# Designing a minibinder against a Rhodococcus DUF6924 domain-containing protein

Target, a DUF6924 domain-containing protein from Rhodococcus (possibly one domain of it): MLLRTDFSDDAAWQRLCDVASGLGGPAPEDAAFCASLECISESTLHDLMPEELVGLVPSPPPYFVFLADSLTFGHPEHPILAVDLNREPGRTVRVVPPSMWSIENNLSLGNMDFSDFADTADSIPDRIYRGF

Starting design, a 70-residue minibinder: SKPREEMTFEERMEAAEAAYEKLSAYAEREYGIPINQLPSEDHYGFGYTDKEIMDIALYAILLGHERKNQ

Predicted starting complex, target first:
Amino acid sequence: MLLRTDFSDDAAWQRLCDVASGLGGPAPEDAAFCASLECISESTLHDLMPEELVGLVPSPPPYFVFLADSLTFGHPEHPILAVDLNREPGRTVRVVPPSMWSIENNLSLGNMDFSDFADTADSIPDRIYRGF
Amino acid sequence: SKPREEMTFEERMEAAEAAYEKLSAYAEREYGIPINQLPSEDHYGFGYTDKEIMDIALYAILLGHERKNQ
Repeated sequence: MLLRTDFSDDAAWQRLCDVASGLGGPAPEDAAFCASLECISESTLHDLMPEELVGLVPSPPPYFVFLADSLTFGHPEHPILAVDLNREPGRTVRVVPPSMWSIENNLSLGNMDFSDFADTADSIPDRIYRGF
Repeated sequence: SKPREEMTFEERMEAAEAAYEKLSAYAEREYGIPINQLPSEDHYGFGYTDKEIMDIALYAILLGHERKNQ
């Protein structure tokens, strides 16, 4: 899921949703992977914080969620916040939108762990994951 | 009994609310615990799919954050 928590820029949100749903992506697909990145723009979500999110999810939790927050829309690369809800609940990593599909796919297939992406970003000066 | 793929978001959240209430009542009755401690086996025992469980999680987030903002 991709959850909208900043509502200041509807056009930027829509462009981000197009990437998340595969409509703006490089790979053509009506594949189930595109469908698994659902965009949620409920106004109730405004200012939802990742630490709060961890306390709200019932068992069993989703493995992770993406948040689009004020940093996402205020940064030229639009880095979204990935939140682990599984192995290290509350651990986060900033990721660029073109990487959303790859991260979702690799986590859902069990090819990689959340820490593989988060540890890579931690080795980068600005801590944004852009690929390996 | 409409398939989830044919439901609107609003229909899914209504179904998720009903499921959340059912699971919460069951958790209290059988174990005396909140829903967030209920074993996953019990969710699947009610016949919920992984996608329906995801909808229940989204409902729980919306509900809990709304209450905190009040």

All structures and binding outcomes here come from computation, and none has been measured.

## Trial 1

The binder changes N to R at position 36 and L to Y at position 62. Loop residue N36 grazes target G55 and V57 through S59, while L62, in helix 3, rests against target E42 and L45. What do longer side chains do here?

Result: The variant is predicted to bind much more weakly, and no reliable pose emerges. Either larger residue might crowd the interface.

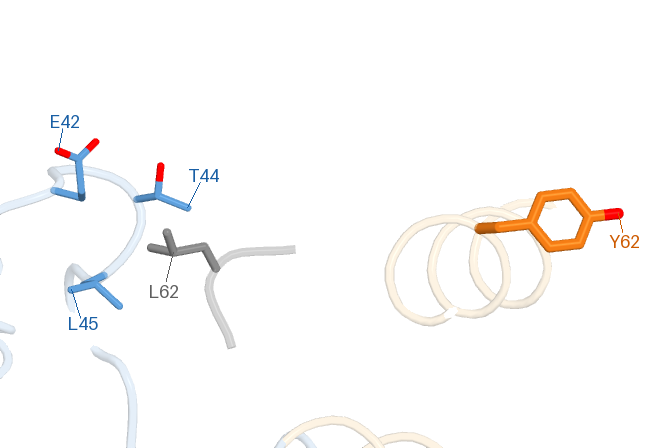
Binder L to Y at position 62, overlaid on the earlier pose near target E42, T44 and L45, with the old side chain gray, the new one orange and target residues blue. These views use one predicted model apiece and draw its polar contacts as dashes; only those that persist from model to model count as bonds in the text.

## Trial 2

Helix 3 takes three substitutions: L to Q at position 58, A to K at position 60 and H to F at position 65. L58 contacts target M1 and I40, and A60 contacts target P58. H65 lies against target L45, L48 and E52, hydrogen bonding to E52 and the H46 backbone. How does this reshuffling of polarity fare?

Result: Predicted affinity is far lower, with no dependable pose. Polar groups at nonpolar contacts and the loss of histidine's hydrogen bonds are both plausible causes.

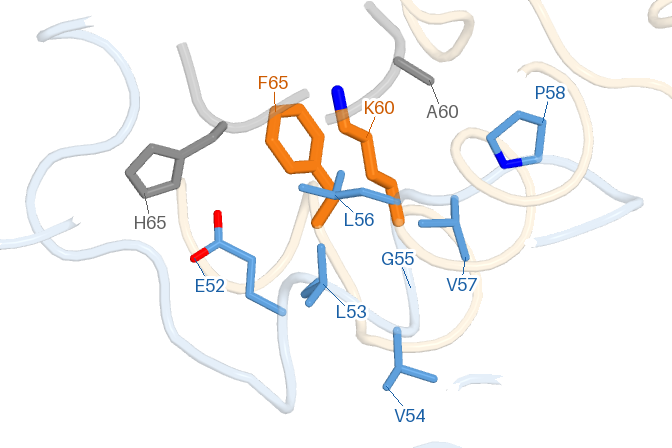
Binder H to F at position 65 and A to K at position 60, overlaid on the earlier pose beside target E52 through P58.

## Trial 3

Helix 2 changes H to F at position 43. H43 touches target P60 and hydrogen bonds to the target's S59 backbone. What happens with a nonpolar ring?

Result: The substitution is computed to be favorable and joins the best design so far. F43 settles on target P58, while binder A60 leaves that proline and binder H65 stops packing against target E52. Aromatic rings stack well on proline, which probably outweighs the lost hydrogen bond.

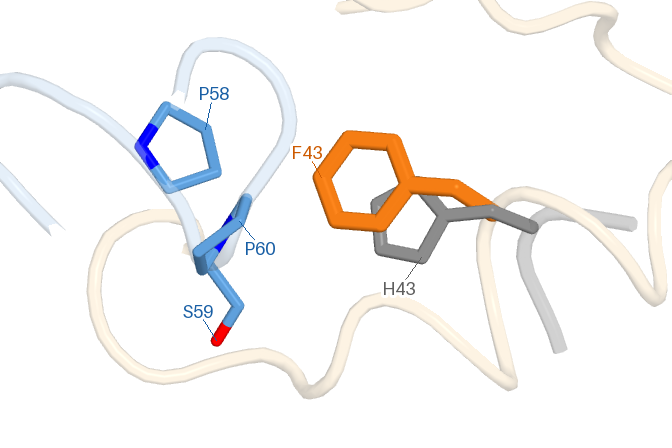
Binder H to F at position 43, with target P58, S59 and P60.

## Trial 4

The binder changes N to S at position 36 and K to R at position 68. N36 now hydrogen bonds to the backbone of target G55, and K68, in helix 3, forms a salt bridge with target E52. Do these conservative substitutions matter?

Result: This design is predicted to bind more tightly, and both substitutions carry forward. S36 only brushes target G55 through P58, and R68 keeps the salt bridge. Arginine can pair well with a carboxylate, but the contacts neither explain the gain nor show which substitution supplies it.

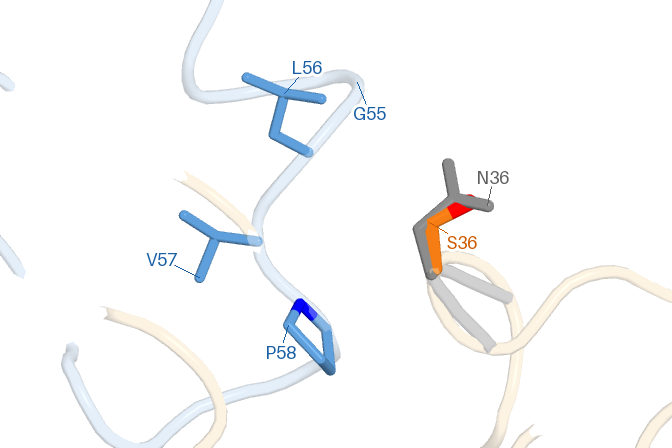
Binder N to S at position 36, with target G55 through P58.

## Trial 5

Next come S to I at position 40 and H to Q at position 65. S40, in helix 2, skims target S59 and P60. H65 touches target L45 and L48 and hydrogen bonds to E52 and the H46 backbone. How does the pair compare?

Result: It is inferior by the score and is dropped. I40 meets target P60 and P61. Q65 keeps the H46 bond and contacts target T44 and L48, but loses E52. Binder D50 leaves target P61 and binder I61 leaves target L48, so the new packing may cost contacts elsewhere.

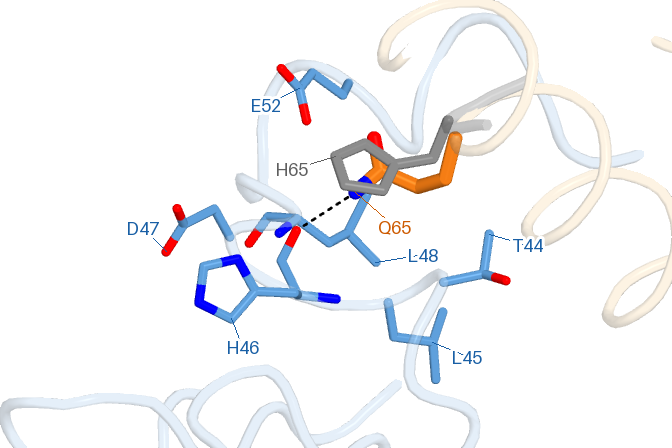
Binder H to Q at position 65, with target T44 through L48 and E52.

## Trial 6

The binder changes I to V at position 61 and H to Q at position 65. I61, in helix 3, sits against target L48, L53 and V57, beside the H65 contacts. What follows from trimming it?

Result: Predicted affinity falls sharply. V61 reaches only target L48, Q65 retains only the bond to target E52, and binder D50, I53 and M54 all leave target P61. The smaller valine may leave the hydrophobic patch underfilled.

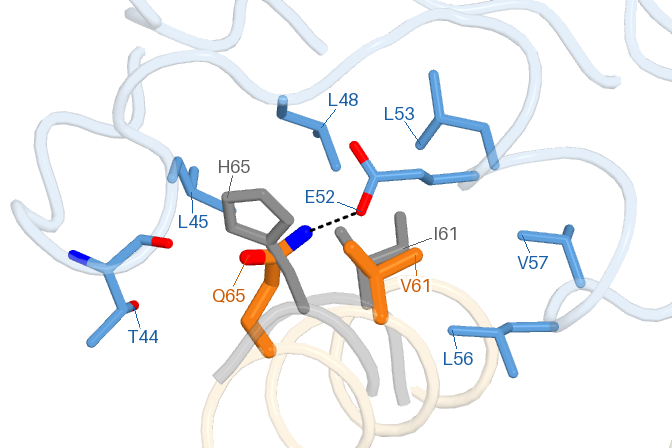
Binder H to Q at position 65 and I to V at position 61, with target residues including L48, E52, L53 and V57.

## Trial 7

Helix 3 changes M to R at position 54 and A to F at position 57. M54 lies on target P61 and P62, and A57 on P62. How do a charge and a ring fare beside these prolines?

Result: The pair is computed to be strongly unfavorable. F57 contacts target V57, P58 and P62, but R54 hardly reaches target M1 and P62. Lost methionine packing or a crowded ring could be responsible.

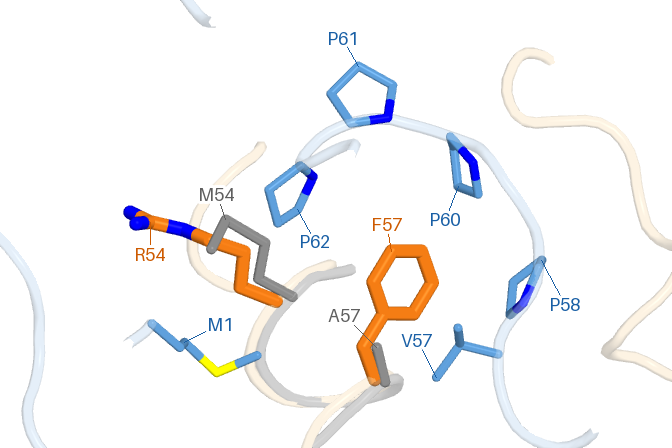
Binder A to F at position 57 and M to R at position 54, with target M1, V57, P58 and P60 through P62.

## Trial 8

This trial combines S to I at position 40, A to F at position 57 and H to Q at position 65. The old residues border target S59 and P60, P62, and the L45 to E52 stretch, respectively. What does the ring do in this company?

Result: The variant is predicted to bind far more weakly. F57 lies against target V57, P61 and P62, I40 makes only glancing contact, and Q65 bonds to the target's T44 and H46 backbone. Trial 5 lacks only the ring and loses less, suggesting that F57 fits poorly in this setting.

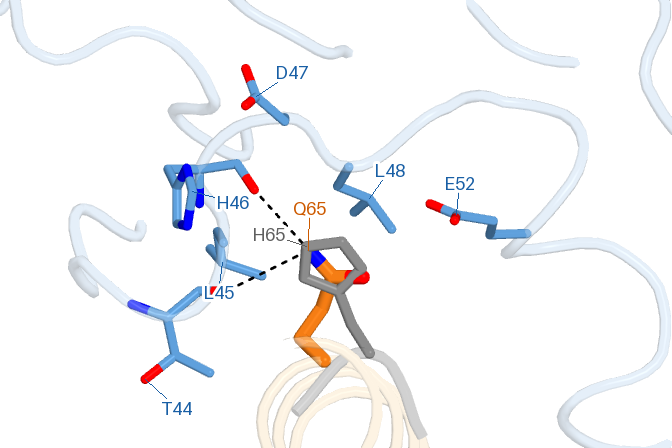
Binder H to Q at position 65, with target T44 through L48 and E52.

## Trial 9

The binder changes I to F at position 61 and H to Q at position 65. I61 covers target L48, L53 and V57, and H65 shares L48. How does the patch respond to more bulk?

Result: Predicted affinity is lower, and the pose moves. F61 contacts target L45, L48 and E52, while Q65 scarcely meets target T44 and H46. Binder D50, I53 and M54 lose target P61. The ring may be too large for isoleucine's place.

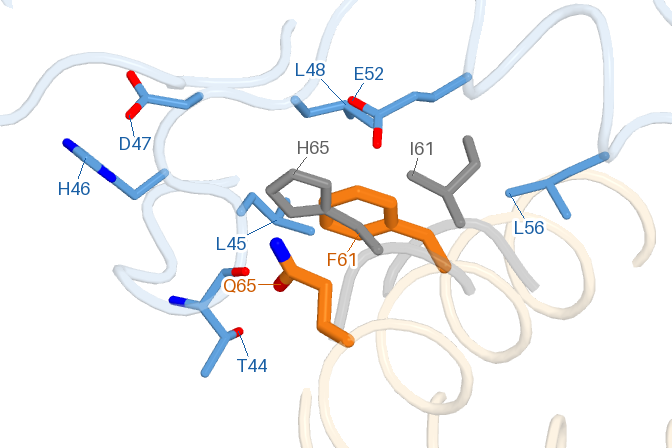
Binder I to F at position 61 and H to Q at position 65, with target T44 through L48, E52 and L56.

## Trial 10

Here A to E at position 25 joins S to I at position 40 and H to Q at position 65. A25, in helix 1, has no lasting target contact, while S40 skims target S59 and P60 and H65 bonds to target H46 and E52. Does an outlying charge matter?

Result: The combination is computed to be unfavorable. E25 also stays clear of the target, I40 touches target P61, and Q65 bonds to the target's T44 and H46 backbone. The contacts lost by binder D50 and I61 echo trial 5, pointing to the shared substitutions.

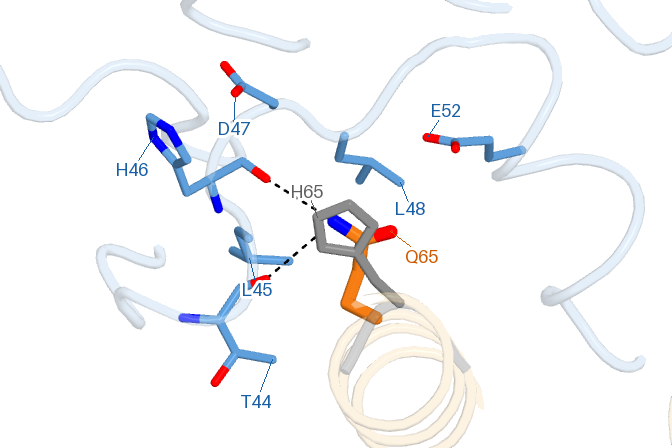
Binder H to Q at position 65, with target T44 through L48 and E52.

## Trial 11

Now I to V at position 56 accompanies S to I at position 40 and H to Q at position 65. I56, in helix 3, makes no consistent target contact, and S40 and H65 start as before. What does this third substitution add?

Result: The variant is inferior by the score. V56 stays off the target, I40 meets target P60 and P61, and Q65 bonds to the target's T44 and H46 backbone. Binder I61 again loses target L48, so the shared pair is the likelier cause.

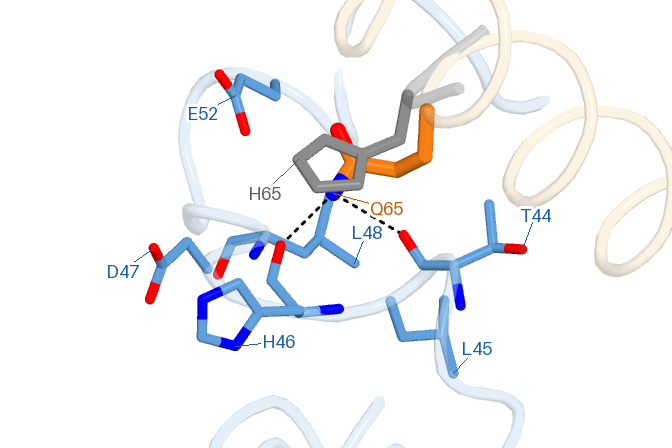
Binder H to Q at position 65, with target T44 through L48 and E52.

## Trial 12

Helix 3 changes A to F at position 57, I to V at position 61 and H to Q at position 65. A57 touches target P62, I61 covers target L48, L53 and V57, and H65 bonds to target H46 and E52. How do these neighbors behave together?

Result: The design is predicted to bind more tightly and becomes the best design so far, keeping all three. F57 reaches target L53, V57, P62, V65 and L85, the last two outside the earlier contact area. V61 contacts target L48, L53 and L56, and Q65 bonds to the target's T44 and H46 backbone.

Trial 6 differs only in lacking F57, so the ring is decisive here. Yet it accompanies large predicted losses in trials 7 and 8, which retain binder I61. Valine probably makes room for the ring, which in turn fills the space valine leaves.

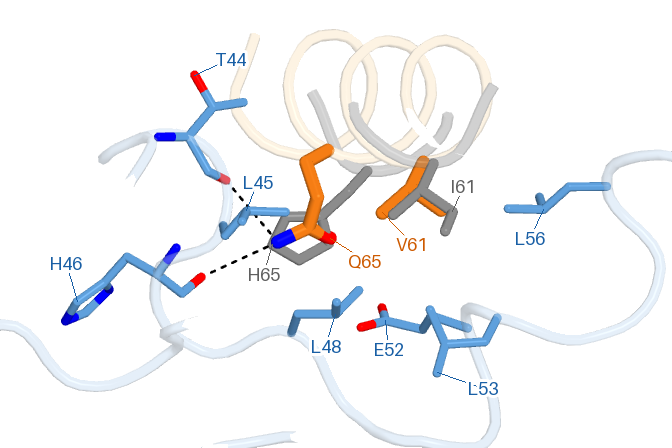
Binder H to Q at position 65 and I to V at position 61, with target residues including T44, H46, L48, L53 and L56.

## Trial 13

The binder changes I to S at position 56. I56 now just brushes target V57. Does so marginal a position matter?

Result: Predicted affinity is lower. S56 brushes the same residue, so the contacts offer no explanation. Serine might support the binder's own helix and core less well.

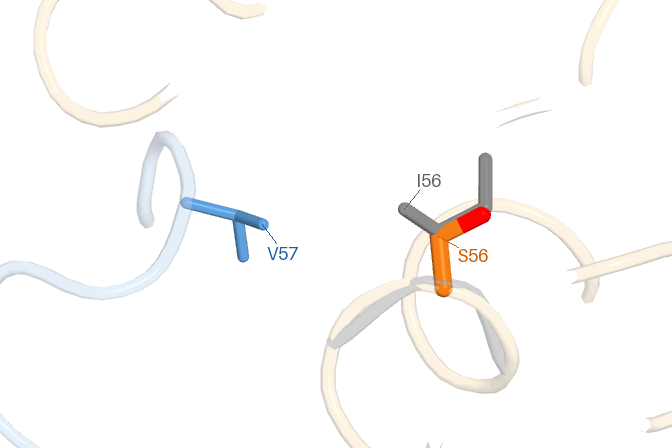
Binder I to S at position 56, with target V57.

## Trial 14

Helix 3 changes L to E at position 58. L58 rests on target I40. What does a charge do here?

Result: The substitution is computed to be strongly unfavorable, leaving no trustworthy pose. Burying a carboxylate against isoleucine is probably costly, and target E38 and E42 may repel it. Trial 2, with glutamine here, also fits a need for nonpolar contact.

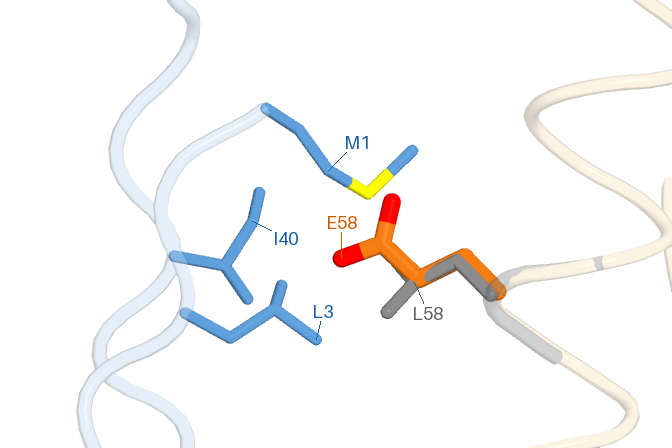
Binder L to E at position 58, overlaid on the earlier pose near target M1, L3 and I40.

## Trial 15

The substitutions are Y to F at position 44, D to E at position 50 and Q to Y at position 65. Y44, in helix 2, grazes target P61, and D50, in helix 3, rests on it. Q65 touches target T44 and L48 and bonds to the T44 and H46 backbone. How does this set fare?

Result: The variant is predicted to bind much more weakly. F44 and E50 both contact target P61. Y65 spreads over target T44, L45, H46, L48 and E52, trading the earlier hydrogen bonds for one to the L48 backbone. Binder L62 and E66 lose target T44, so tyrosine may displace its neighbors, though its effect is not isolated.

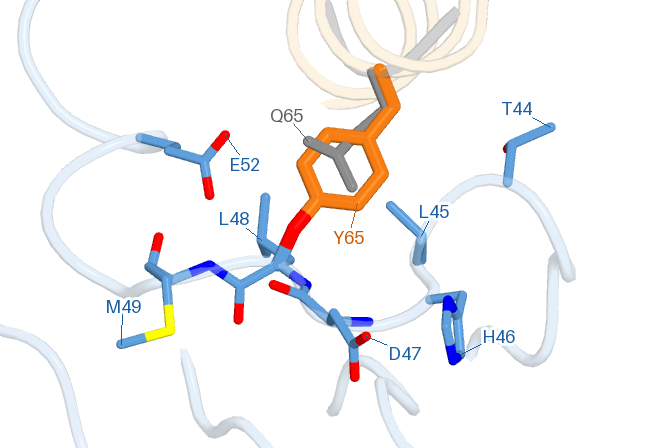
Binder Q to Y at position 65, with target T44 through M49 and E52.

## Trial 16

The binder changes I to F at position 35 and M to A at position 54. Loop residue I35 contacts target V57, and M54 contacts target M1 and P62. What comes of enlarging one and shrinking the other?

Result: The pair is inferior by the score. F35 moves onto target P58, A54 hardly reaches target M1 and P62, and binder A60 loses target L56. As in trial 7, lost methionine packing may contribute.

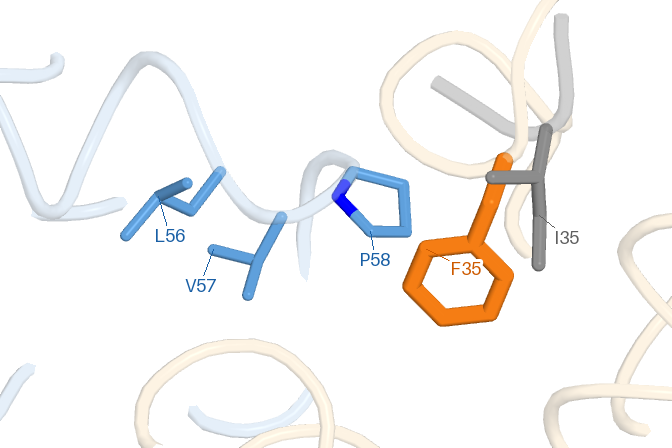
Binder I to F at position 35, with target L56, V57 and P58.

## What the predictions favor

The overall best is the design from trial 12, carrying S36, F43, F57, V61, Q65 and R68. It has a confidently modelled interface and is predicted to bind far more tightly than the starting design.

Final sequence: SKPREEMTFEERMEAAEAAYEKLSAYAEREYGIPISQLPSEDFYGFGYTDKEIMDIFLYAVLLGQERRNQ

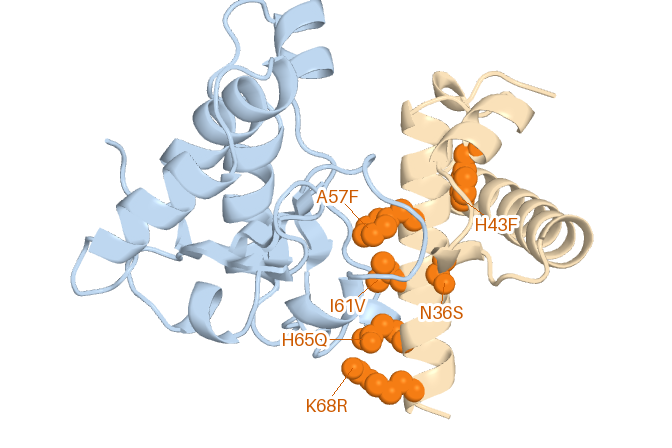
The whole final complex, with the target pale blue, the binder pale orange and side chains that differ from the start as orange spheres.

The predictions favor a nonpolar face on helix 3. Its center pairs a ring at binder position 57, reaching target L53, V65 and L85, with a small valine at 61. Binder M54, L58 and L62 extend that face over target M1, P62, I40 and L45. Outside helix 3, binder F43 covers target P58 and binder F9 lies on target I40 and E42.

Polar residues suit the edges. Binder Q65 bonds to the target's T44 and H46 backbone, though it appears in a predicted gain only alongside F57 and V61. Binder R12 and R68 pair with target E38 and E52.

The predictions argue against glutamate at binder position 58, serine at 56, and using F57 or V61 without the other. Less certainly, because other substitutions accompany them, they disfavor isoleucine at 40, replacing M54, and phenylalanine or tyrosine at 61, 62 or 65.